An isoleucine set among arginines gives this site its character: it offers a greasy surface on a strand otherwise rich in positive charge. It belongs to the target, an acyl-ACP thioesterase from Sharpea.

Target sequence: MIHRGWIMFQETYQIEFPDVDFMGNVKADVLFSKMSIVATKDAYQEHLYTDEMRGHYGWIVAKQSLIFQKPIRLDDTLTIRTDSHHSHPVIFPRSYQLIVGDEVVARGYSIWTLIDLKNRRIIRPKSLGLIVPEKDKMKEEPTTLFESKDVAFDRCIPVVYSDLDTNGHMNNTRYIAHAFDLLDMDYIKEHLCTKIEINYKKEVHYGSHLNLYHVMHDDCFHVEGYVDDEIRFIIEMTMKKI

The binder is a 76-residue miniprotein with two helices and a short tail.

Starting sequence: ERKLTRAERRAKKQRAFEQNKREILEEFAADFRAALAKLPPGSGAAQKLIADFNEMVADLHKLFADMVEFFVIVDN

Computed backbone of the complex, before any changes:
């Protein structure tokens, strides 16, 4: 008999040319996208998401982090293992192990909550008759990020077709892609990203203009996104010189 | 349906969101009281449950403080 704690849900991917940047390192938005896919599949397996829920109820992420020991490169075979952890009524922690060559090269963490899409309400899974399994407490969690008084305006970008998810809002992985676009190319050539932390504050609609602000403190690149003077997300990227 | 200004619509959404948060906390507190009632008063298990409840309430307040209004959907 196999207990769930013995076999974490996992999937294996080949890292191919579209997945990597000009340096041959996997792009962060690709990794967060794969993490979301694996999380969704595990939620199906745990009966915490179903086809009947689609369009009516959705899991949203409030915070995420990804911490690298080593970069993930072109031609790597990447296995992502994921597990859910002890939850609160509306707080659902999830962890990820990113594995290349039998070594954990990165660890991810996310905080999820369940939404009634029609009524725009946070709901408990038990309100839908879902059974949440007993789980161990997550030992790490994504950091709460705060607005900085030191940020400088970088650019304003329109929210366009390729940014959108199935709900007509900017996909959560697109925020990180836009944050990386603010880094100077010469800076990127000389540094590795070792940690990414994301706090999602409010959705970004199609047709909005996203105002991006940044500041670099030591090795931390801090990014804030605003629409109509309202904060939408905060991202911090730790960049270590090679 | 009375016409509302942009400011009034925003205020109404904020009140609904605050009420949603309060209802979640009240339901959680009710579940806690029911679970605590099944344990011997003053027991190690009861003390741990109380500590866990206090930690969870703090975590819920932190989550709610970070959430102003949102439609970020990630189950794609």
């Amino acid at each position: 008999m196999i207990h769930r704690g013995w076999i974490m849900f996992q999937e294996t991917y080949q890292i191919e040319f579209p997945d990597v940047d000009f340096m041959g390192n996997v792009k962060a938005d690709v990794l967060f996208s794969k993490m979301s896919i694996v999380a969704t599949k595990d939620a199906y397996q745990e009966h915490l998401y179903t086809d009947e829920m689609r369009g009516h109820y959705g899991w949203i992420v409030a915070k995420q982090s990804l911490i690298f020991q080593k970069p993930i490169r072109l031609d790597d075979t990447l296995t992502i293992r994921t597990d859910s952890h002890h939850s609160h009524p509306v707080i659902f922690p999830r962890s990820y192990q990113l594995i290349v060559g039998d070594e954990v090269v990165a660890r991810g963490y996310s905080i999820w909550t369940l939404i009634d899409l029609k009524n725009r309400r946070i709901i408990r899974p038990k309100s839908l008759g879902l059974i949440v399994p007993e789980k161990d407490k997550m030992k790490e969690e994504p950091t709460t990020l705060f607005e900085s008084k030191d940020v400088a305006f970088d650019r304003c970008i329109p929210v366009v077709y390729s940014d959108l998810d199935t709900n007509g809002h900017m996909n959560n992985t697109r925020y990180i892609a836009h944050a990386f676009d603010l880094l100077d190319m010469d800076y990127i050539k000389e540094h590795l990203c070792t940690k990414i932390e994301i706090n999602y504050k409010k959705e970004v609609h199609y047709g909005s203009h996203l105002n991006l602000y940044h500041v670099m403190h030591d090795d931390c690149f801090h990014v804030e996104g605003y629409v109509d003077d309202e904060i939408r997300f905060i991202i911090e990227m730790t960049m270590k010189k090679i | 349906e009375r016409k509302l200004t942009r400011a009034e619509r925003r205020a109404k959404k904020q009140r609904a969101f605050e009420q949603n948060k309060r209802e979640i906390l009240e339901e959680f507190a009710a579940d806690f009281r029911a679970a605590l009632a099944k344990l011997p008063p003053g027991s190690g298990a009861a003390q741990k449950l109380i500590a866990d409840f206090n930690e969870m309430v703090a975590d819920l307040h932190k989550l709610f403080a970070d959430m102003v209004e949102f439609f970020v959907i990630v189950d794609n």

All structures and outcomes here are computed, not measured, so real binding may differ. Each variant mutates the template, meaning the best binder so far, and is compared with it.

What happens if we change asparagine 20 to methionine? In the binder's first helix, Asn20 rests against target Arg121 and hydrogen bonds to the backbone of target Ile122.

Prediction: The modelled interaction gets weaker, and the template stays. The variant cannot be placed reliably on the target, so we can only infer the cause: methionine's side chain cannot donate a hydrogen bond as an amide does.

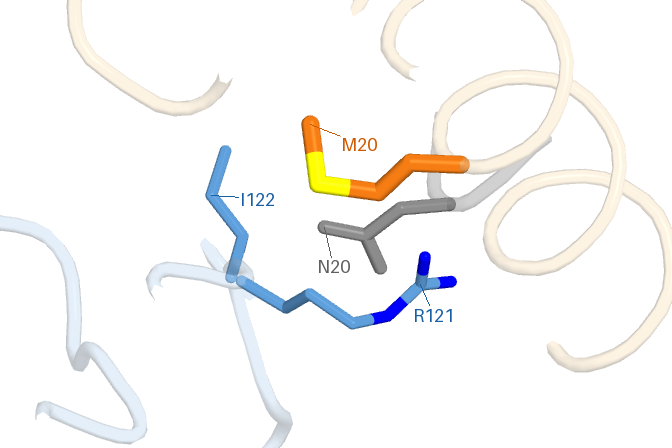
Asparagine 20 to methionine beside target Arg121 and Ile122, with the old side chain gray, the new one orange and target residues blue. The close-ups each come from a single predicted structure, whose polar contacts are dashed; the text counts only contacts that most of the models share.

How about aspartate 31 to glutamate? Farther along the first helix, Asp31 forms salt bridges with target Arg124 and Lys126.

Prediction: This variant is superior by the score and becomes the template. Glu31 keeps both partners, and its extra methylene may let the charges meet more comfortably. Elsewhere, binder Phe64 moves from target Val90 to Ile122, so the benefit need not be purely local.

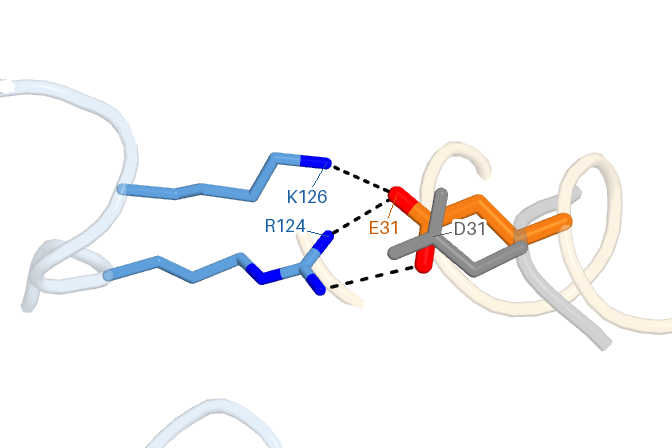
Aspartate 31 to glutamate, with target Arg124 and Lys126.

What would you expect from phenylalanine 64 to valine? This ring projects from the second helix onto target Ile122.

Prediction: The mutation is predicted to weaken binding, so Phe64 stays. Val64 only grazes target Ile91. Valine is hydrophobic too, but probably too short to fill the space between helix and target.

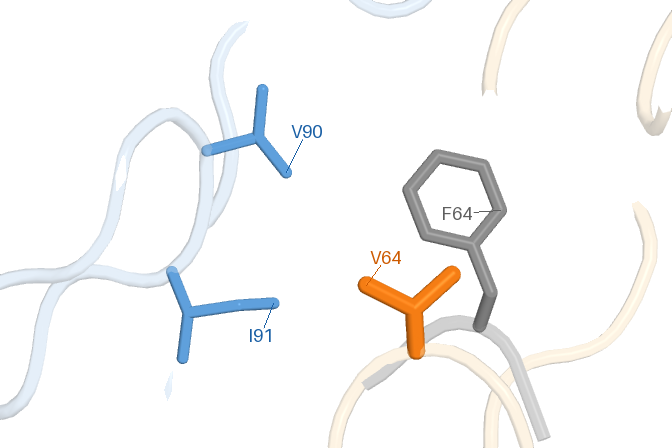
Phenylalanine 64 to valine near target Val90 and Ile91, with the old binder laid onto the new pose.

And isoleucine 24 to valine? From the first helix, Ile24 touches both Val90 and Ile122 of the target.

Prediction: Valine is inferior by the score and is set aside. The binder shifts, and Val24 retains target Val90 but loses Ile122. Isoleucine's one extra carbon seems to help it span the two.

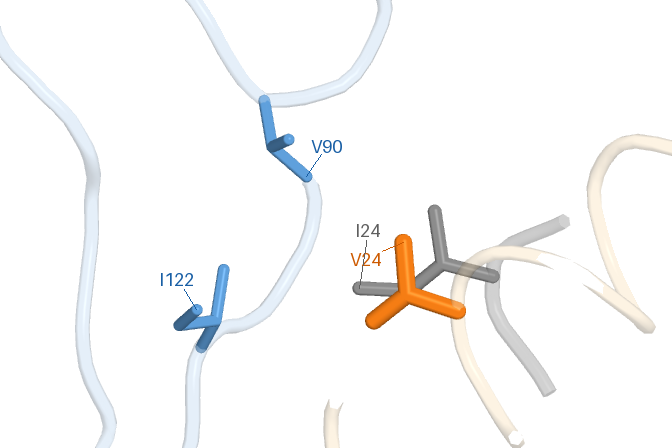
Isoleucine 24 to valine, with target Val90 and Ile122.

What does isoleucine 73 to glutamine do? In the binder's tail, Ile73 lies against target Ile60 and Leu117, while its backbone hydrogen bonds to target Asn167.

Prediction: The change is predicted to be harmless, but with no advantage the template keeps Ile73. Gln73 finds other target partners, hydrogen bonding to Lys202 and touching Glu230. The tail may simply trade one set of contacts for another of similar worth.

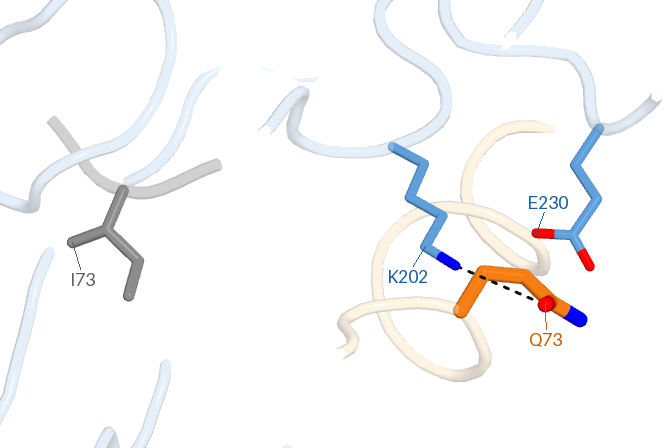
Isoleucine 73 to glutamine near target Lys202 and Glu230, with the old binder laid onto the new pose.

How does asparagine 20 to methionine fare on the template carrying Glu31? Here Asn20 touches target Arg121 and Ile122 and still hydrogen bonds to the latter's backbone.

Prediction: It is predicted to be very harmful, and Asn20 remains. Again no dependable pose emerges. Two losses in two backgrounds suggest that the small amide helps locate the first helix against the target strand.

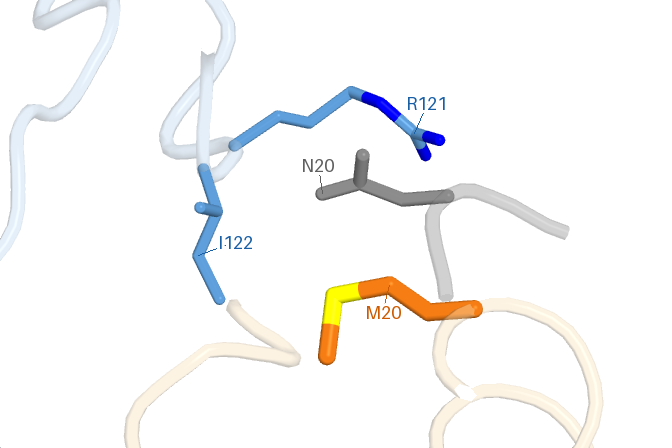
Asparagine 20 to methionine, with target Arg121 and Ile122.

What if we pair phenylalanine 28 to arginine with phenylalanine 64 to glutamine? The rings, one on each helix, contact target Pro89 and Ile122 respectively.

Prediction: The modelled interaction gets much weaker, and neither mutation is kept. The binder's placement is too uncertain to read contacts from. Polar side chains probably suit these nonpolar partners poorly, though we cannot divide the blame between them.

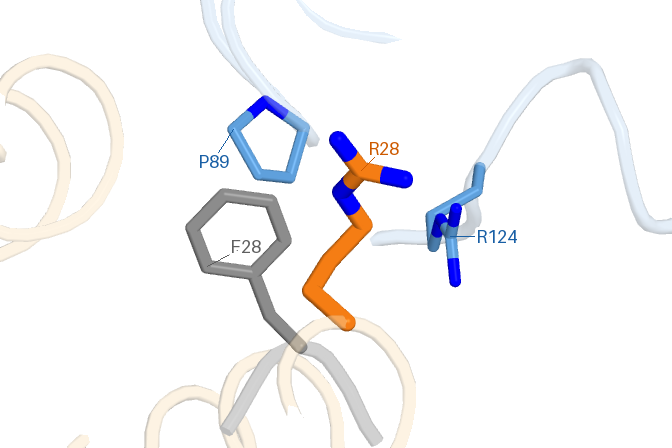
Phenylalanine 28 to arginine, with target Pro89 and Arg124.

What follows from phenylalanine 70 to tyrosine? Near the end of the second helix, Phe70 sits on target Ile60 and Ile115.

Prediction: Tyrosine is predicted to strengthen binding greatly, and it joins the template. The pose shifts: Tyr70 lies against target Arg120 and makes backbone hydrogen bonds with target Arg120, Lys201 and Lys202. Binder Leu63 also gains contact with target Val90, and binder Asp66 with target Lys63. A ring with a polar tip plausibly suits this border between greasy and charged residues, but the gain may come from the whole rearrangement more than from any bond to the hydroxyl.

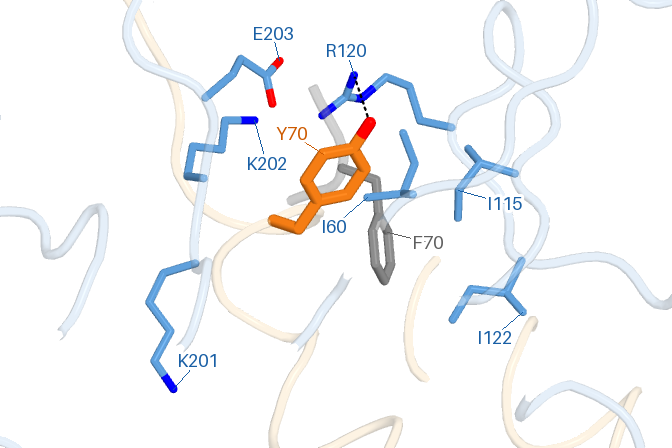
Phenylalanine 70 to tyrosine among target Ile60, Ile115, Arg120, Lys201 and Lys202.

Where does glutamate 27 to isoleucine take us? In the first helix, Glu27 lies along target Arg124 and forms a salt bridge with it.

Prediction: The variant is far inferior by the score and is dropped. It has no trustworthy pose. Losing the charge pair is a likely cause, although isoleucine's branching near the backbone could also matter.

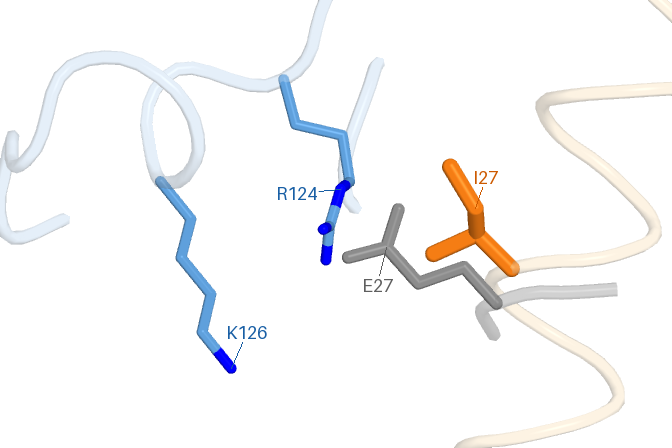
Glutamate 27 to isoleucine, with target Arg124 and Lys126.

Then what about glutamate 27 to leucine? It replaces the same partner of target Arg124 with a side chain that branches farther out.

Prediction: Leucine too is predicted to weaken binding sharply, with no reliable placement, so Glu27 stays. Since leucine is comfortable in helices, the missing negative charge is the better explanation for both results.

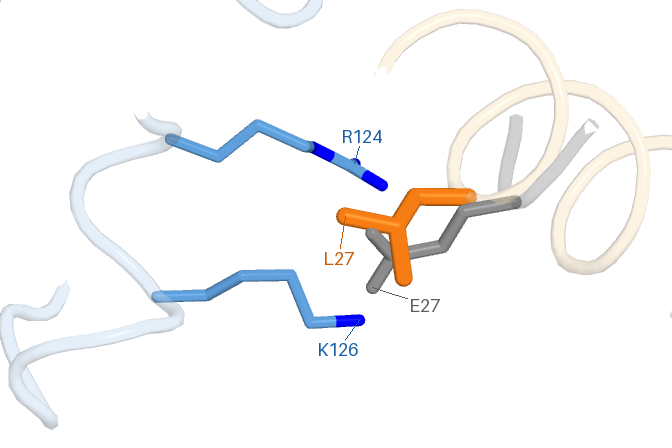
Glutamate 27 to leucine near target Arg124 and Lys126, with the variant laid onto the earlier design's pose.

What comes of combining methionine 56 to serine with aspartate 66 to glutamate? Both are in the second helix, where Met56 touches target His88 and Asp66 forms a salt bridge with target Lys63.

Prediction: The modelled interaction gets stronger, and both mutations enter the template. Ser56 still touches target His88 and now hydrogen bonds to it. Glu66 keeps the salt bridge, adding a hydrogen bond to target Thr144 and a backbone one to target Lys201. Binder Lys62 also pairs with target Glu141. Serine's hydroxyl and glutamate's reach could each help, but this variant cannot separate them.

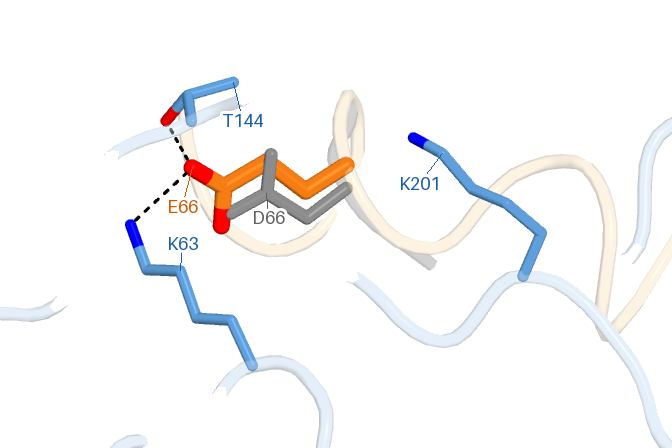
Aspartate 66 to glutamate, with target Lys63, Thr144 and Lys201.

How would you rank leucine 63 to glutamate? Leu63, in the second helix, nestles against target Val90 and Ile91.

Prediction: It is inferior by the score, and Leu63 is retained. Glu63 touches target Ile91 but no longer Val90, and binder Glu69 loses a salt bridge to target Lys201. A carboxylate here probably gives up water without finding a charge to compensate.

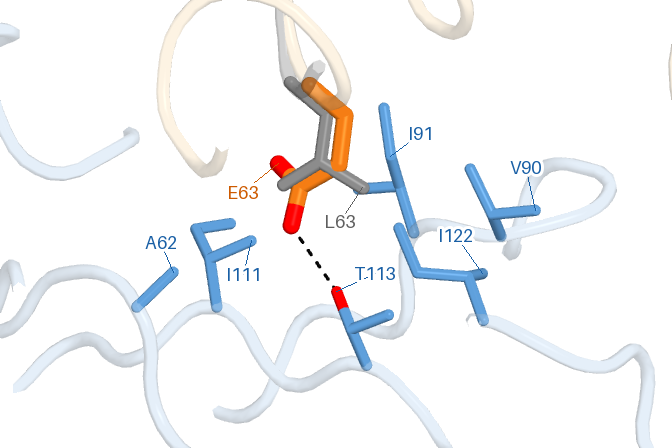
Leucine 63 to glutamate among target Val90, Ile91, Ile111 and Ile122.

Suppose we make isoleucine 24 to leucine together with leucine 60 to tryptophan? The old residues meet target Val90 from different helices, and Ile24 also touches target Ile122.

Prediction: The pair is predicted to be very harmful and is not carried forward. Leu24 keeps its target partners and adds Arg124, while Trp60 moves to target Pro89 and binder Leu63 loses target Val90. These contacts do not readily explain so large a drop. The bulky indole may disturb the fit, but either mutation could be responsible.

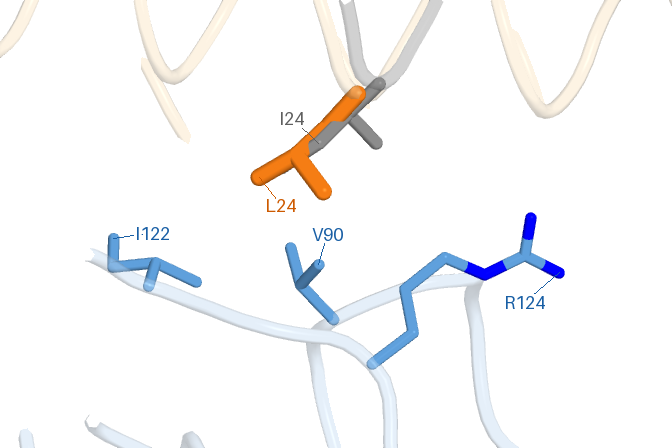
Isoleucine 24 to leucine, with target Val90, Ile122 and Arg124.

What is the effect of glutamate 66 to serine? The Glu66 side chain engages target Lys63 and Thr144, and its backbone bonds to target Lys201.

Prediction: The modelled interaction becomes far weaker, so the template keeps Glu66. Ser66 preserves only the backbone bond, presumably lacking both the charge and the length for the rest. This supports a role for Glu66, without telling us which mutation drove the earlier paired gain.

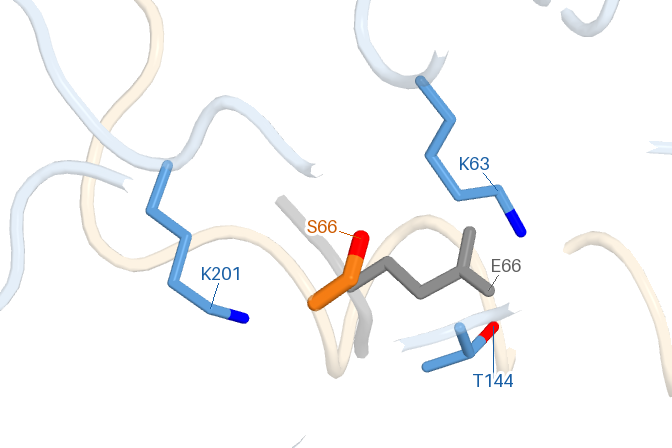
Glutamate 66 to serine, with target Lys63, Thr144 and Lys201.

What about arginine 10 to alanine? Early in the first helix, Arg10 forms a salt bridge with target Glu230.

Prediction: Alanine is predicted to weaken binding greatly, and Arg10 stays. Ala10 makes no lasting contact, the binder shifts, and binder Glu69 loses its salt bridge to target Lys201. The arginine may act as a tether that sets the binder's orientation.

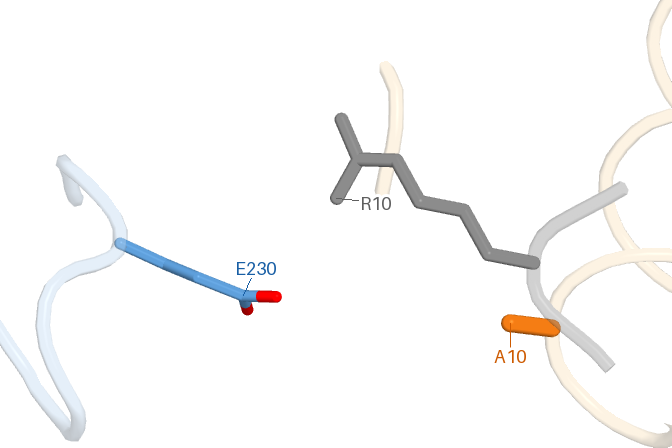
Arginine 10 to alanine, with target Glu230.

How do tyrosine 70 to aspartate and phenylalanine 71 to serine behave together? Both rings now touch target Ile115 and Arg120, and Phe71 also reaches target Arg121 and Ile122.

Prediction: By the score this variant is far inferior, leaving the template unchanged. Asp70 forms a salt bridge with target Lys202, and Ser71 hydrogen bonds to the backbone of target Lys201. These polar links apparently cannot replace the broad packing of the rings, though each mutation's share is unknown.

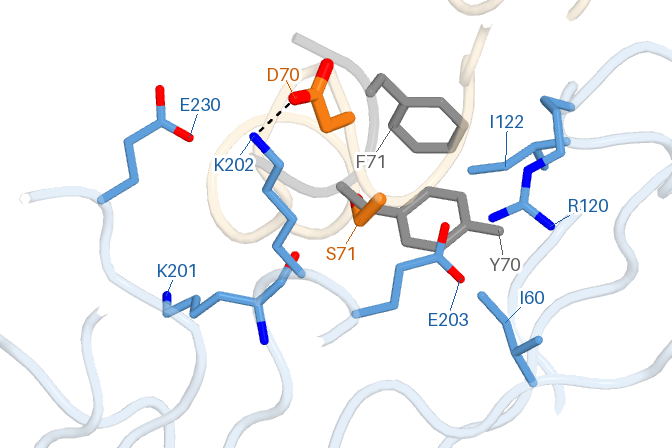
Tyrosine 70 to aspartate and phenylalanine 71 to serine among target Arg120, Ile122, Lys201 and Lys202.

What would isoleucine 73 to glycine do? In the current pose, this tail residue rests on target Lys202 and Glu230.

Prediction: The modelled interaction is about unchanged, and the template stands. Gly73 only brushes those residues, while binder Asp75 gains a salt bridge to target Lys202. As glutamine was also tolerated, the side chain at 73 seems to contribute little.

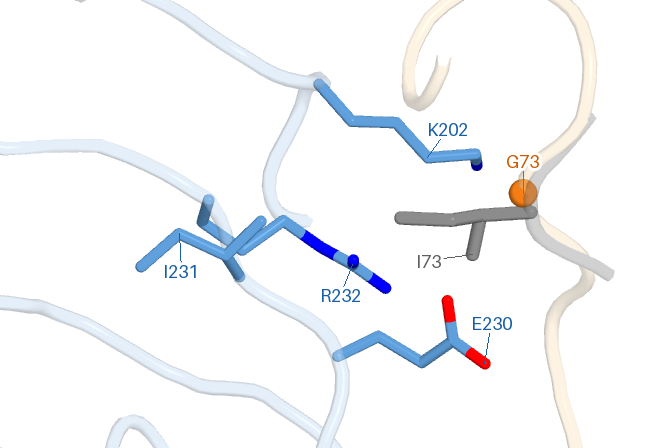
Isoleucine 73 to glycine, with target Lys202, Glu230, Ile231 and Arg232.

And tyrosine 70 to aspartate on its own? Tyr70 lies against target Ile115 and Arg120, with backbone hydrogen bonds to target Arg120, Lys201 and Lys202.

Prediction: The mutation is predicted to be very harmful, so Tyr70 is kept. The pose shifts, Asp70 settles against target Lys202 and Glu203, and binder Glu66 loses its packing against target Lys63. This change suffices for a large loss even with binder Phe71 present, probably because a short acid cannot cover the surface that the ring does.

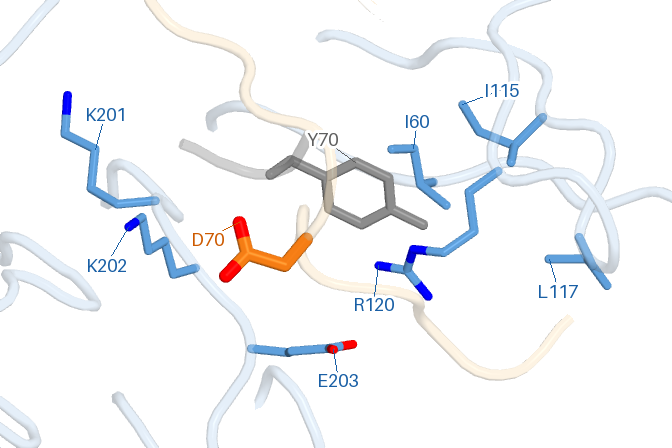
Tyrosine 70 to aspartate among target Ile115, Arg120, Lys201, Lys202 and Glu203.

The best design overall carries aspartate 31 to glutamate, methionine 56 to serine, aspartate 66 to glutamate and phenylalanine 70 to tyrosine. It is far superior to the start by the score, and its interface is predicted with confidence.

Final sequence: ERKLTRAERRAKKQRAFEQNKREILEEFAAEFRAALAKLPPGSGAAQKLIADFNESVADLHKLFAEMVEYFVIVDN

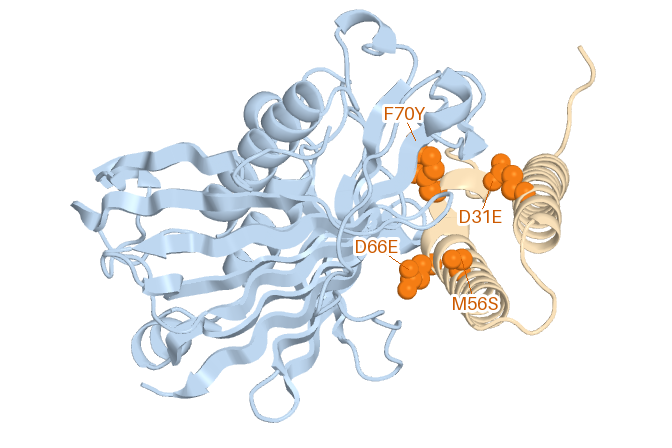
The final complex, with the target pale blue, the binder pale orange and side chains that differ from the start as orange spheres.

So what does this target want from a binder? Against the target patch of Pro89, Val90, Ile91 and Ile122, the predictions favor nonpolar side chains of adequate reach: binder Ile24, Leu63 and Phe64. Binder Phe28, Leu60 and Phe71 also provide packing, though they are tested only in pairs. At binder position 70, tyrosine is favored over phenylalanine and aspartate, by a wide margin in each case.

Around that core, the predictions favor matched polar partners: binder Glu27 and Glu31 for target Arg124, with Glu31 also reaching target Lys126; binder Glu66 for target Lys63 and Thr144; binder Arg10 for target Glu230; and binder Asn20 for the backbone of target Ile122. Binder Ser56 fits target His88, with its own contribution unresolved, and tail position 73 is permissive. The changes to avoid, on these predictions, are shrinking or charging the nonpolar core, trading its rings for polar groups, and stripping the charge or amide from binder positions 10, 20, 27 and 66.